Design review of a minibinder against ClpS

The target is the ATP-dependent Clp protease adapter protein ClpS.

Target sequence: MNGSSNSGSPGGGQTGDDDGTGFDLATETRIKTKKPSLYRVLLLNDDYTPMEFVVFILERFFNRSREQATRIMLHVHQKGVGLCGVYTYEVAETKVAQVLDLARRHEHPLQCVMEKED

Starting binder sequence: NKRRRIRRIIRRIRRRLKSLIEEVENADPKELEELLKVLKKSIEELMELLKLGPTKEELKEVEEILDKLIDAKEEVEKELQ

This is the structural model for those sequences.
Amino acid sequence: MNGSSNSGSPGGGQTGDDDGTGFDLATETRIKTKKPSLYRVLLLNDDYTPMEFVVFILERFFNRSREQATRIMLHVHQKGVGLCGVYTYEVAETKVAQVLDLARRHEHPLQCVMEKED
Amino acid sequence: NKRRRIRRIIRRIRRRLKSLIEEVENADPKELEELLKVLKKSIEELMELLKLGPTKEELKEVEEILDKLIDAKEEVEKELQ
Repeated sequence: MNGSSNSGSPGGGQTGDDDGTGFDLATETRIKTKKPSLYRVLLLNDDYTPMEFVVFILERFFNRSREQATRIMLHVHQKGVGLCGVYTYEVAETKVAQVLDLARRHEHPLQCVMEKED
Repeated sequence: NKRRRIRRIIRRIRRRLKSLIEEVENADPKELEELLKVLKKSIEELMELLKLGPTKEELKEVEEILDKLIDAKEEVEKELQ
């Protein structure tokens, strides 16, 4: 009766598109090296979002120091748009969603978009 | 008044920046360490000035000075490594 659950976690590999098993390494070595398209994440200026909130966003979600975040924030203020970072599609999409979600929770109209980098 | 205070701070830091840039060109490592402290303090002062509500034109000056201060700071950090 001791080894009754041997067949425990076998089926995850074929149905799990997000494999977490030890054999994922073999799957990863079969992945061809294609250069993913990169996307620019941009902030747009508005007259209502506090400067401090923009700095906070850049520090929290874009790994900017306070100095770098302030520099970017001022650029957005002066030019109307500024670059937060460049990422693969899914990461950029996540960053945009995070920024917009936090801005709306704080009732700020801050706009954040992404565009393909050429 | 607040506007005079903002403009006085901007003018003081701009003058300091000019002096700092000249000093970096010929500084030894000990002098570079002291210059780095002054650069960091000046950057902090400019960022704190933003809380005073500068005008759009004053913000343009702040951006220009801040860019140069950060560039100078990075240059000093590079020379110290």

All structures are computed, and whether an edit raises or lowers binding is a prediction that no measurement has confirmed.

The first mutant, M47E in the binder's second helix, scores below the starting design. Binder Met47 lies against target Arg66, Glu67 and Thr70, whereas glutamate only grazes them. The edit probably costs nonpolar contact, and it also brings a negative charge near target Glu67.

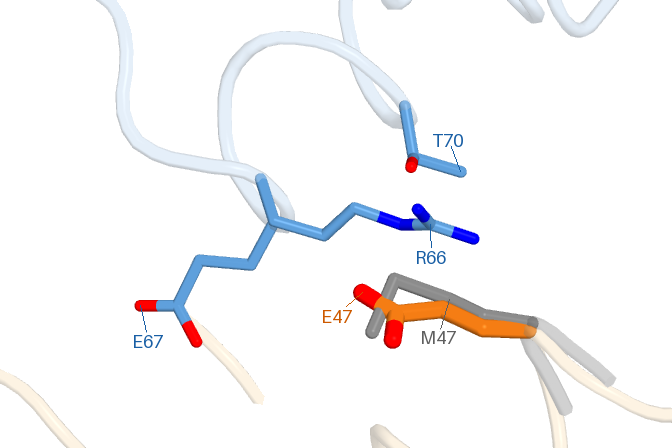
M47E beside target Arg66, Glu67 and Thr70, with the old side chain in gray, the new one in orange and target residues in blue. Only one of the repeated predictions is pictured each time, with dashes for its possible hydrogen bonds; the discussion ignores those that don't recur across predictions.

With M47A, predicted affinity is far lower than for the starting design. The mutant cannot be placed reliably on the target, so there are no new contacts to read. Alanine's single methyl group is presumably too short to cover the patch that methionine spans, from target Arg66 to Thr70.

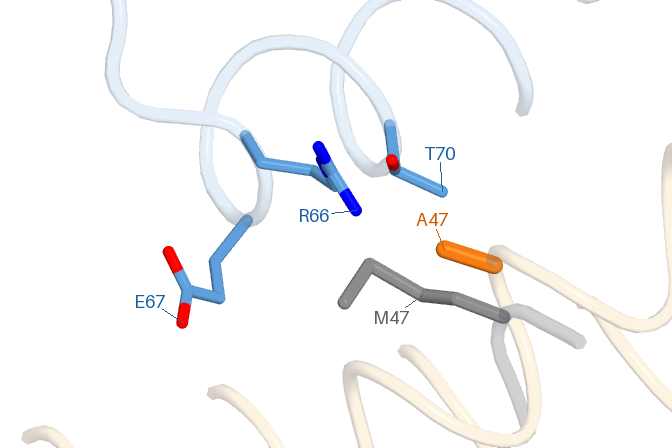
M47A with target Arg66, Glu67 and Thr70.

K60S, in the binder's third helix, scores about level with the starting design and is not kept. Lysine and serine each make only glancing contact with target Gln78, which suggests that the long, positively charged side chain adds little here.

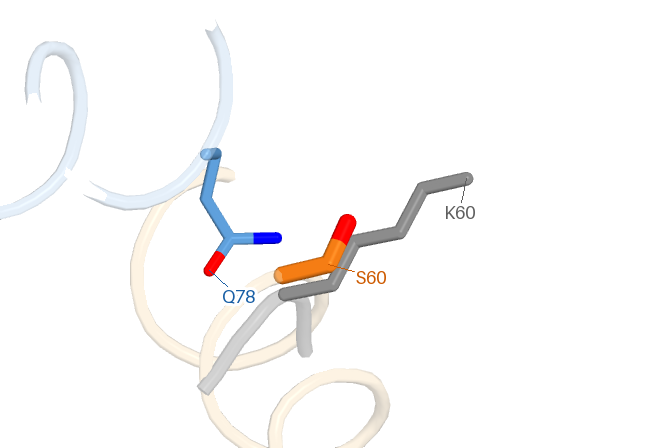
K60S beside target Gln78.

The third-helix edit L59A decreases predicted affinity sharply. Binder Leu59 rests against target Met51 and His77 in the starting design, while the alanine mutant has no dependable bound model. A branched, nonpolar side chain suits a methionine and a histidine ring, and trimming it likely removes useful packing.

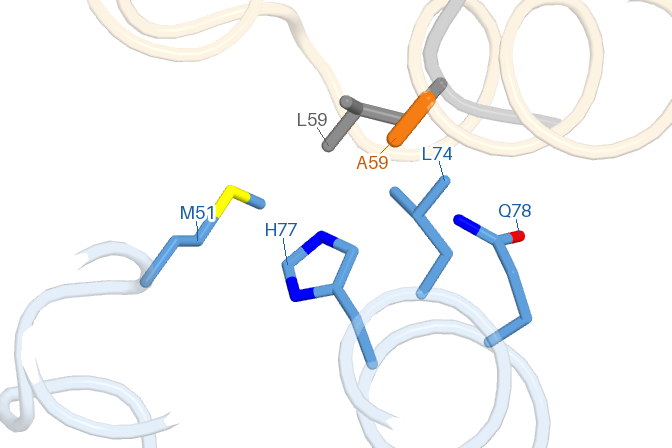
L59A with target Met51, Leu74, His77 and Gln78.

The mutant L50M, in the second helix, is inferior to the starting design by the score. Binder Leu50 only skims target Thr70, Met73 and Leu74, and methionine settles against all three. The added contact does not explain the loss, though holding a more flexible side chain in place may cost more than the packing returns.

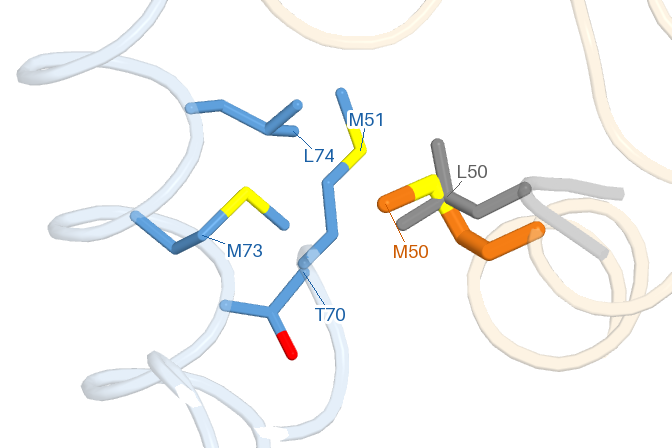
L50M with target Met51, Thr70, Met73 and Leu74.

L59F scores far below the starting design. Where binder Leu59 meets target Met51 and His77, phenylalanine yields no trustworthy arrangement of the complex. Its rigid ring may be too bulky for the space. Since alanine also fares badly, this position seems to depend on size and shape as well as nonpolar character.

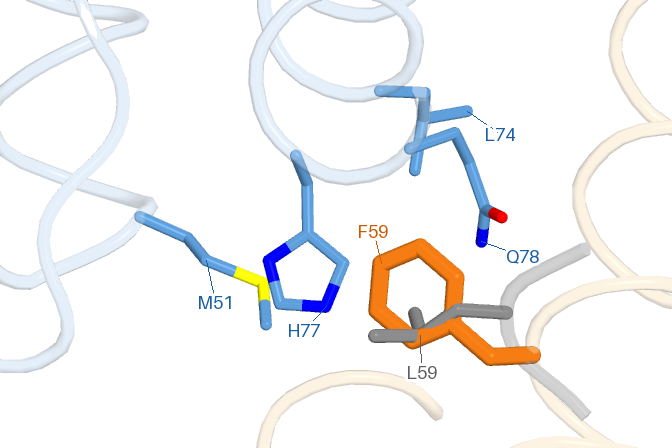
L59F with target Met51, Leu74, His77 and Gln78.

With M47L, the modelled interface deteriorates. Leucine keeps methionine's contacts with target Arg66 and Thr70 but loses the one with Glu67, while binder Leu66 gains contact with target Arg71. Leucine is similarly nonpolar, so its shorter, branched shape is the likely drawback.

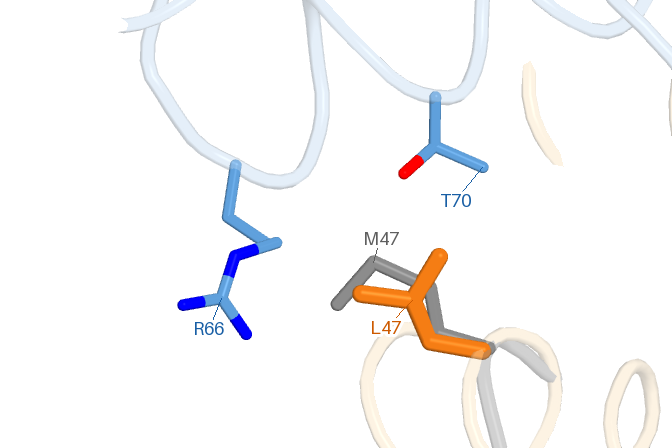
M47L with target Arg66 and Thr70, the old binder superimposed on the new pose.

Predicted affinity is much lower for M47W than for the starting design. Tryptophan still lies against target Thr70, but it trades methionine's contacts with target Arg66 and Glu67 for Glu52 and Val55. The large indole apparently cannot sit where methionine does, and its new neighbours do not make up the difference.

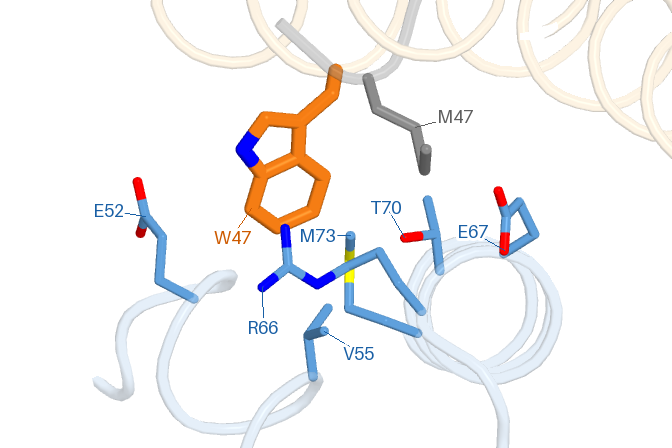
M47W with target Glu52, Val55, Arg66, Glu67, Thr70 and Met73.

E63L, in the third helix, leaves predicted affinity essentially unchanged and is not carried forward. Binder Glu63 lies against target Leu74 and His75 and forms a hydrogen bond to the His75 backbone. Leucine retains only the contact with target Leu74. A better nonpolar match there may offset the lost hydrogen bond.

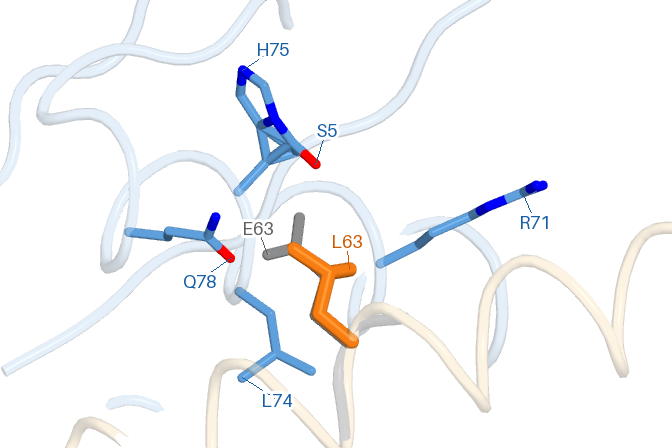
E63L with target Ser5, Arg71, Leu74, His75 and Gln78, the old binder superimposed on the new pose.

L66F, also in the third helix, scores on a par with the starting design and is set aside. Binder Leu66 contacts target Thr70, and phenylalanine extends this to Glu67, Arg71 and Leu74. Binder Glu63 also gains contact with target Gln78. However, binder Lys51 comes close to the like-charged target Arg66, and the backbone of binder Asp67 loses its hydrogen bond to target Arg71. These gains and losses plausibly cancel.

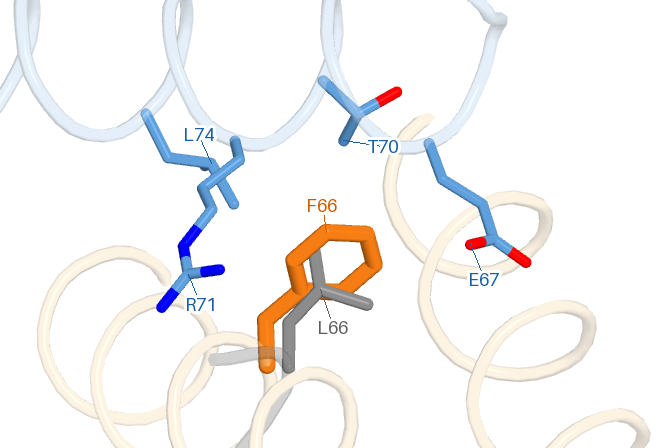
L66F with target Glu67, Thr70, Arg71 and Leu74.

By the score, I70P is far inferior to the starting design. Binder Ile70 nestles against target Glu67 and Arg71, whose side chains offer nonpolar stems beneath their charged tips. The proline mutant has no reliable placement. Proline lacks the backbone hydrogen that helical bonding needs, so it may distort the third helix as well as remove this packing.

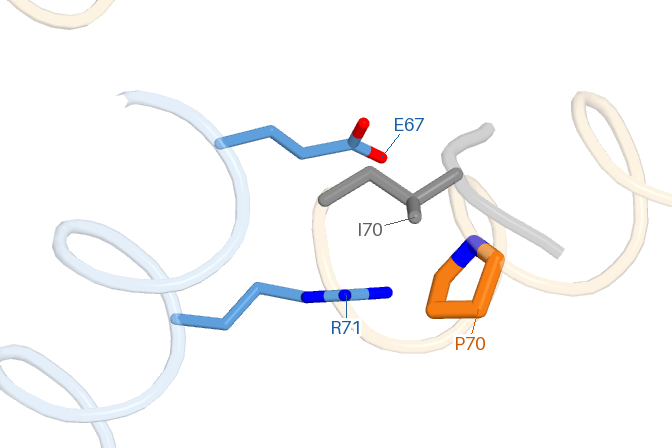
I70P with target Glu67 and Arg71.

M47K brings a large decrease in predicted affinity. Methionine's contacts with target Arg66, Glu67 and Thr70 give way to a complex too uncertain to interpret. Lysine is also long and unbranched, but its charge is probably unwelcome in a packed site beside target Arg66. The starting design remains the best design so far.

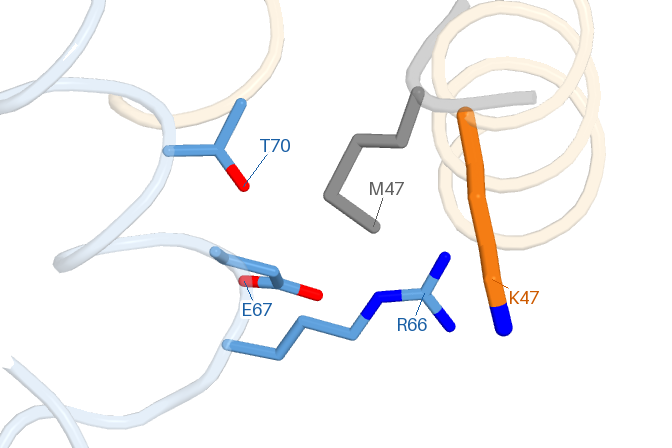
M47K with target Arg66, Glu67 and Thr70, the mutant superimposed on the earlier design's pose.

K60G scores above the starting design and becomes the best design so far. Glycine, like lysine, only brushes target Gln78, so the contacts do not explain the gain. Removing the charge is unlikely to be enough, because serine does that without benefit. Glycine may allow a small adjustment of the binder's backbone, but this is conjecture. Subsequent mutants carry K60G.

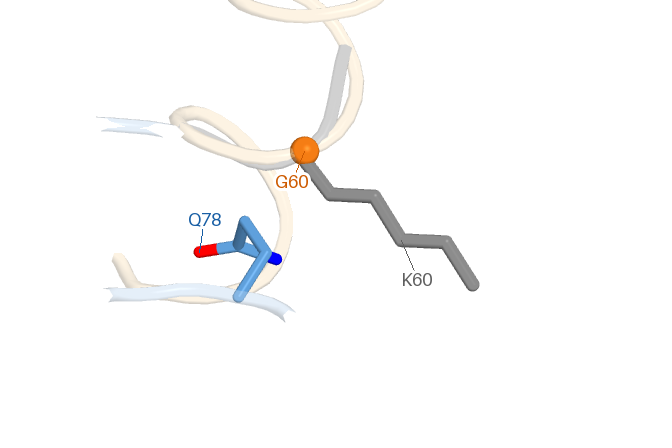
K60G with target Gln78, the old binder superimposed on the new pose.

Adding E74A, in the third helix, makes no appreciable difference to predicted affinity, and the edit is not kept. Binder Glu74 forms a hydrogen bond to target Gln68, while alanine has no consistent contact with the target. The bond seems to be worth little, as is common when water can satisfy both partners instead.

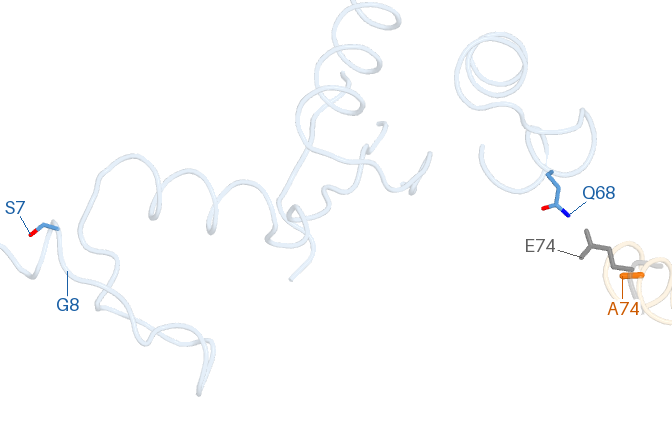
E74A with target Ser7, Gly8 and Gln68.

The modelled interface deteriorates greatly when V62W is made in the third helix of the best design so far. Both valine and tryptophan have only marginal contact with target Leu74. Elsewhere, binder Leu50 gains contact with that leucine, and binder Lys56 loses its hydrogen bond to the backbone of target His77. The bulky ring may act indirectly, by altering how the binder's helices sit on the target.

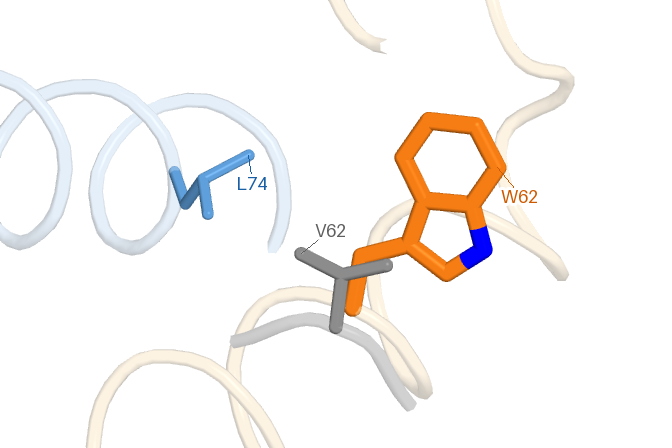
V62W beside target Leu74.

Predicted affinity increases with D67G, and this third-helix edit joins K60G in the best design so far. Binder Asp67 forms a salt bridge with target Arg71 and a hydrogen bond to it from the backbone, whereas glycine hardly reaches it. Binder Glu48 also loses its salt bridge with target Arg66, and binder Leu59 its contact with target Met51. These changes are all losses and leave the improvement unexplained, but they show that a modelled salt bridge can be expendable.

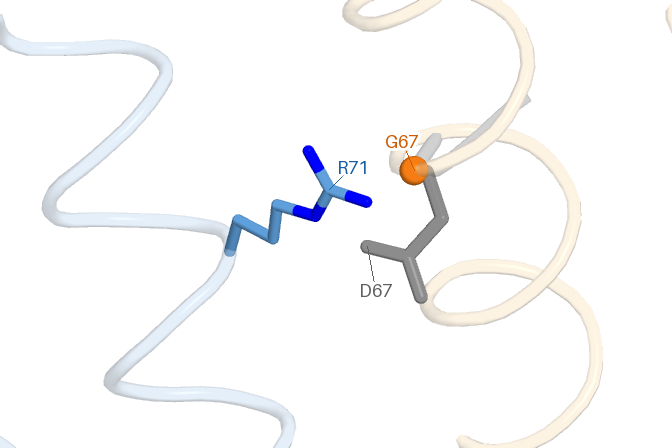
D67G beside target Arg71.

L66F, now made alongside both glycines, scores below the best design so far and is dropped. Here binder Leu66 already contacts target Thr70 and Arg71, and phenylalanine adds Glu67 and Leu74. Binder Leu59 regains target Met51, but binder Met47 loses its contact with target Glu67. The ring may compete with the methionine for that residue. An edit that is neutral in the starting design can thus be unfavorable in a close relative.

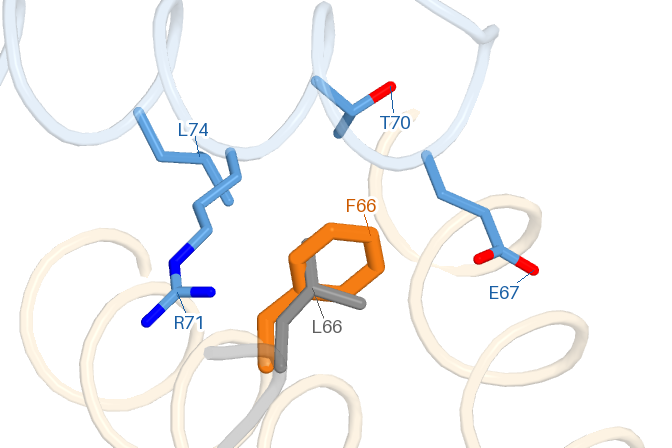
L66F with target Glu67, Thr70, Arg71 and Leu74.

The best design overall carries K60G and D67G. It scores far above the starting design, and its interface is predicted with confidence.

Final binder sequence: NKRRRIRRIIRRIRRRLKSLIEEVENADPKELEELLKVLKKSIEELMELLKLGPTKEELGEVEEILGKLIDAKEEVEKELQ

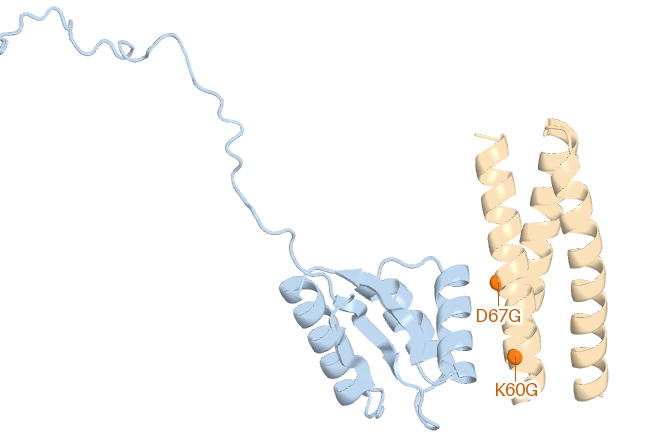
The whole final complex, with the target in pale blue, the binder in pale orange and the K60G and D67G sites as orange spheres.

The predictions favor a binder that lays nonpolar side chains along the target's helical surface from Arg66 to His75. The clearest preference is for binder Met47, whose flexible, uncharged side chain spans target Arg66, Glu67 and Thr70 and outscores glutamate, alanine, leucine, tryptophan and lysine. Binder Leu66 covers target Thr70 and Arg71, with nothing gained from phenylalanine. Binder Ile70 covers target Glu67 and Arg71, although its only comparison is with proline. At binder position 59, leucine is strongly preferred to alanine or phenylalanine in the starting design, even though it is not among the final design's main contacts.

Polar contacts surround this core in the final model. Binder Glu44, Asp71 and Lys73 form salt bridges with target Arg66, Arg71 and Glu67, respectively, and binder Lys56 forms hydrogen bonds with target His77 and Gln78. None of these binder residues is edited, so their individual worth is unknown. The hydrogen bonds from binder Glu63 to target His75 and from binder Glu74 to target Gln68 appear more dispensable. Glycine is favored at binder positions 60 and 67, for reasons the contacts do not reveal.

The predictions disfavor charge or a change of shape at binder position 47, methionine at 50, phenylalanine at 59, tryptophan at 62 and proline at 70. They favor preserving the fit of the existing nonpolar side chains over adding bulk to reach more of the target.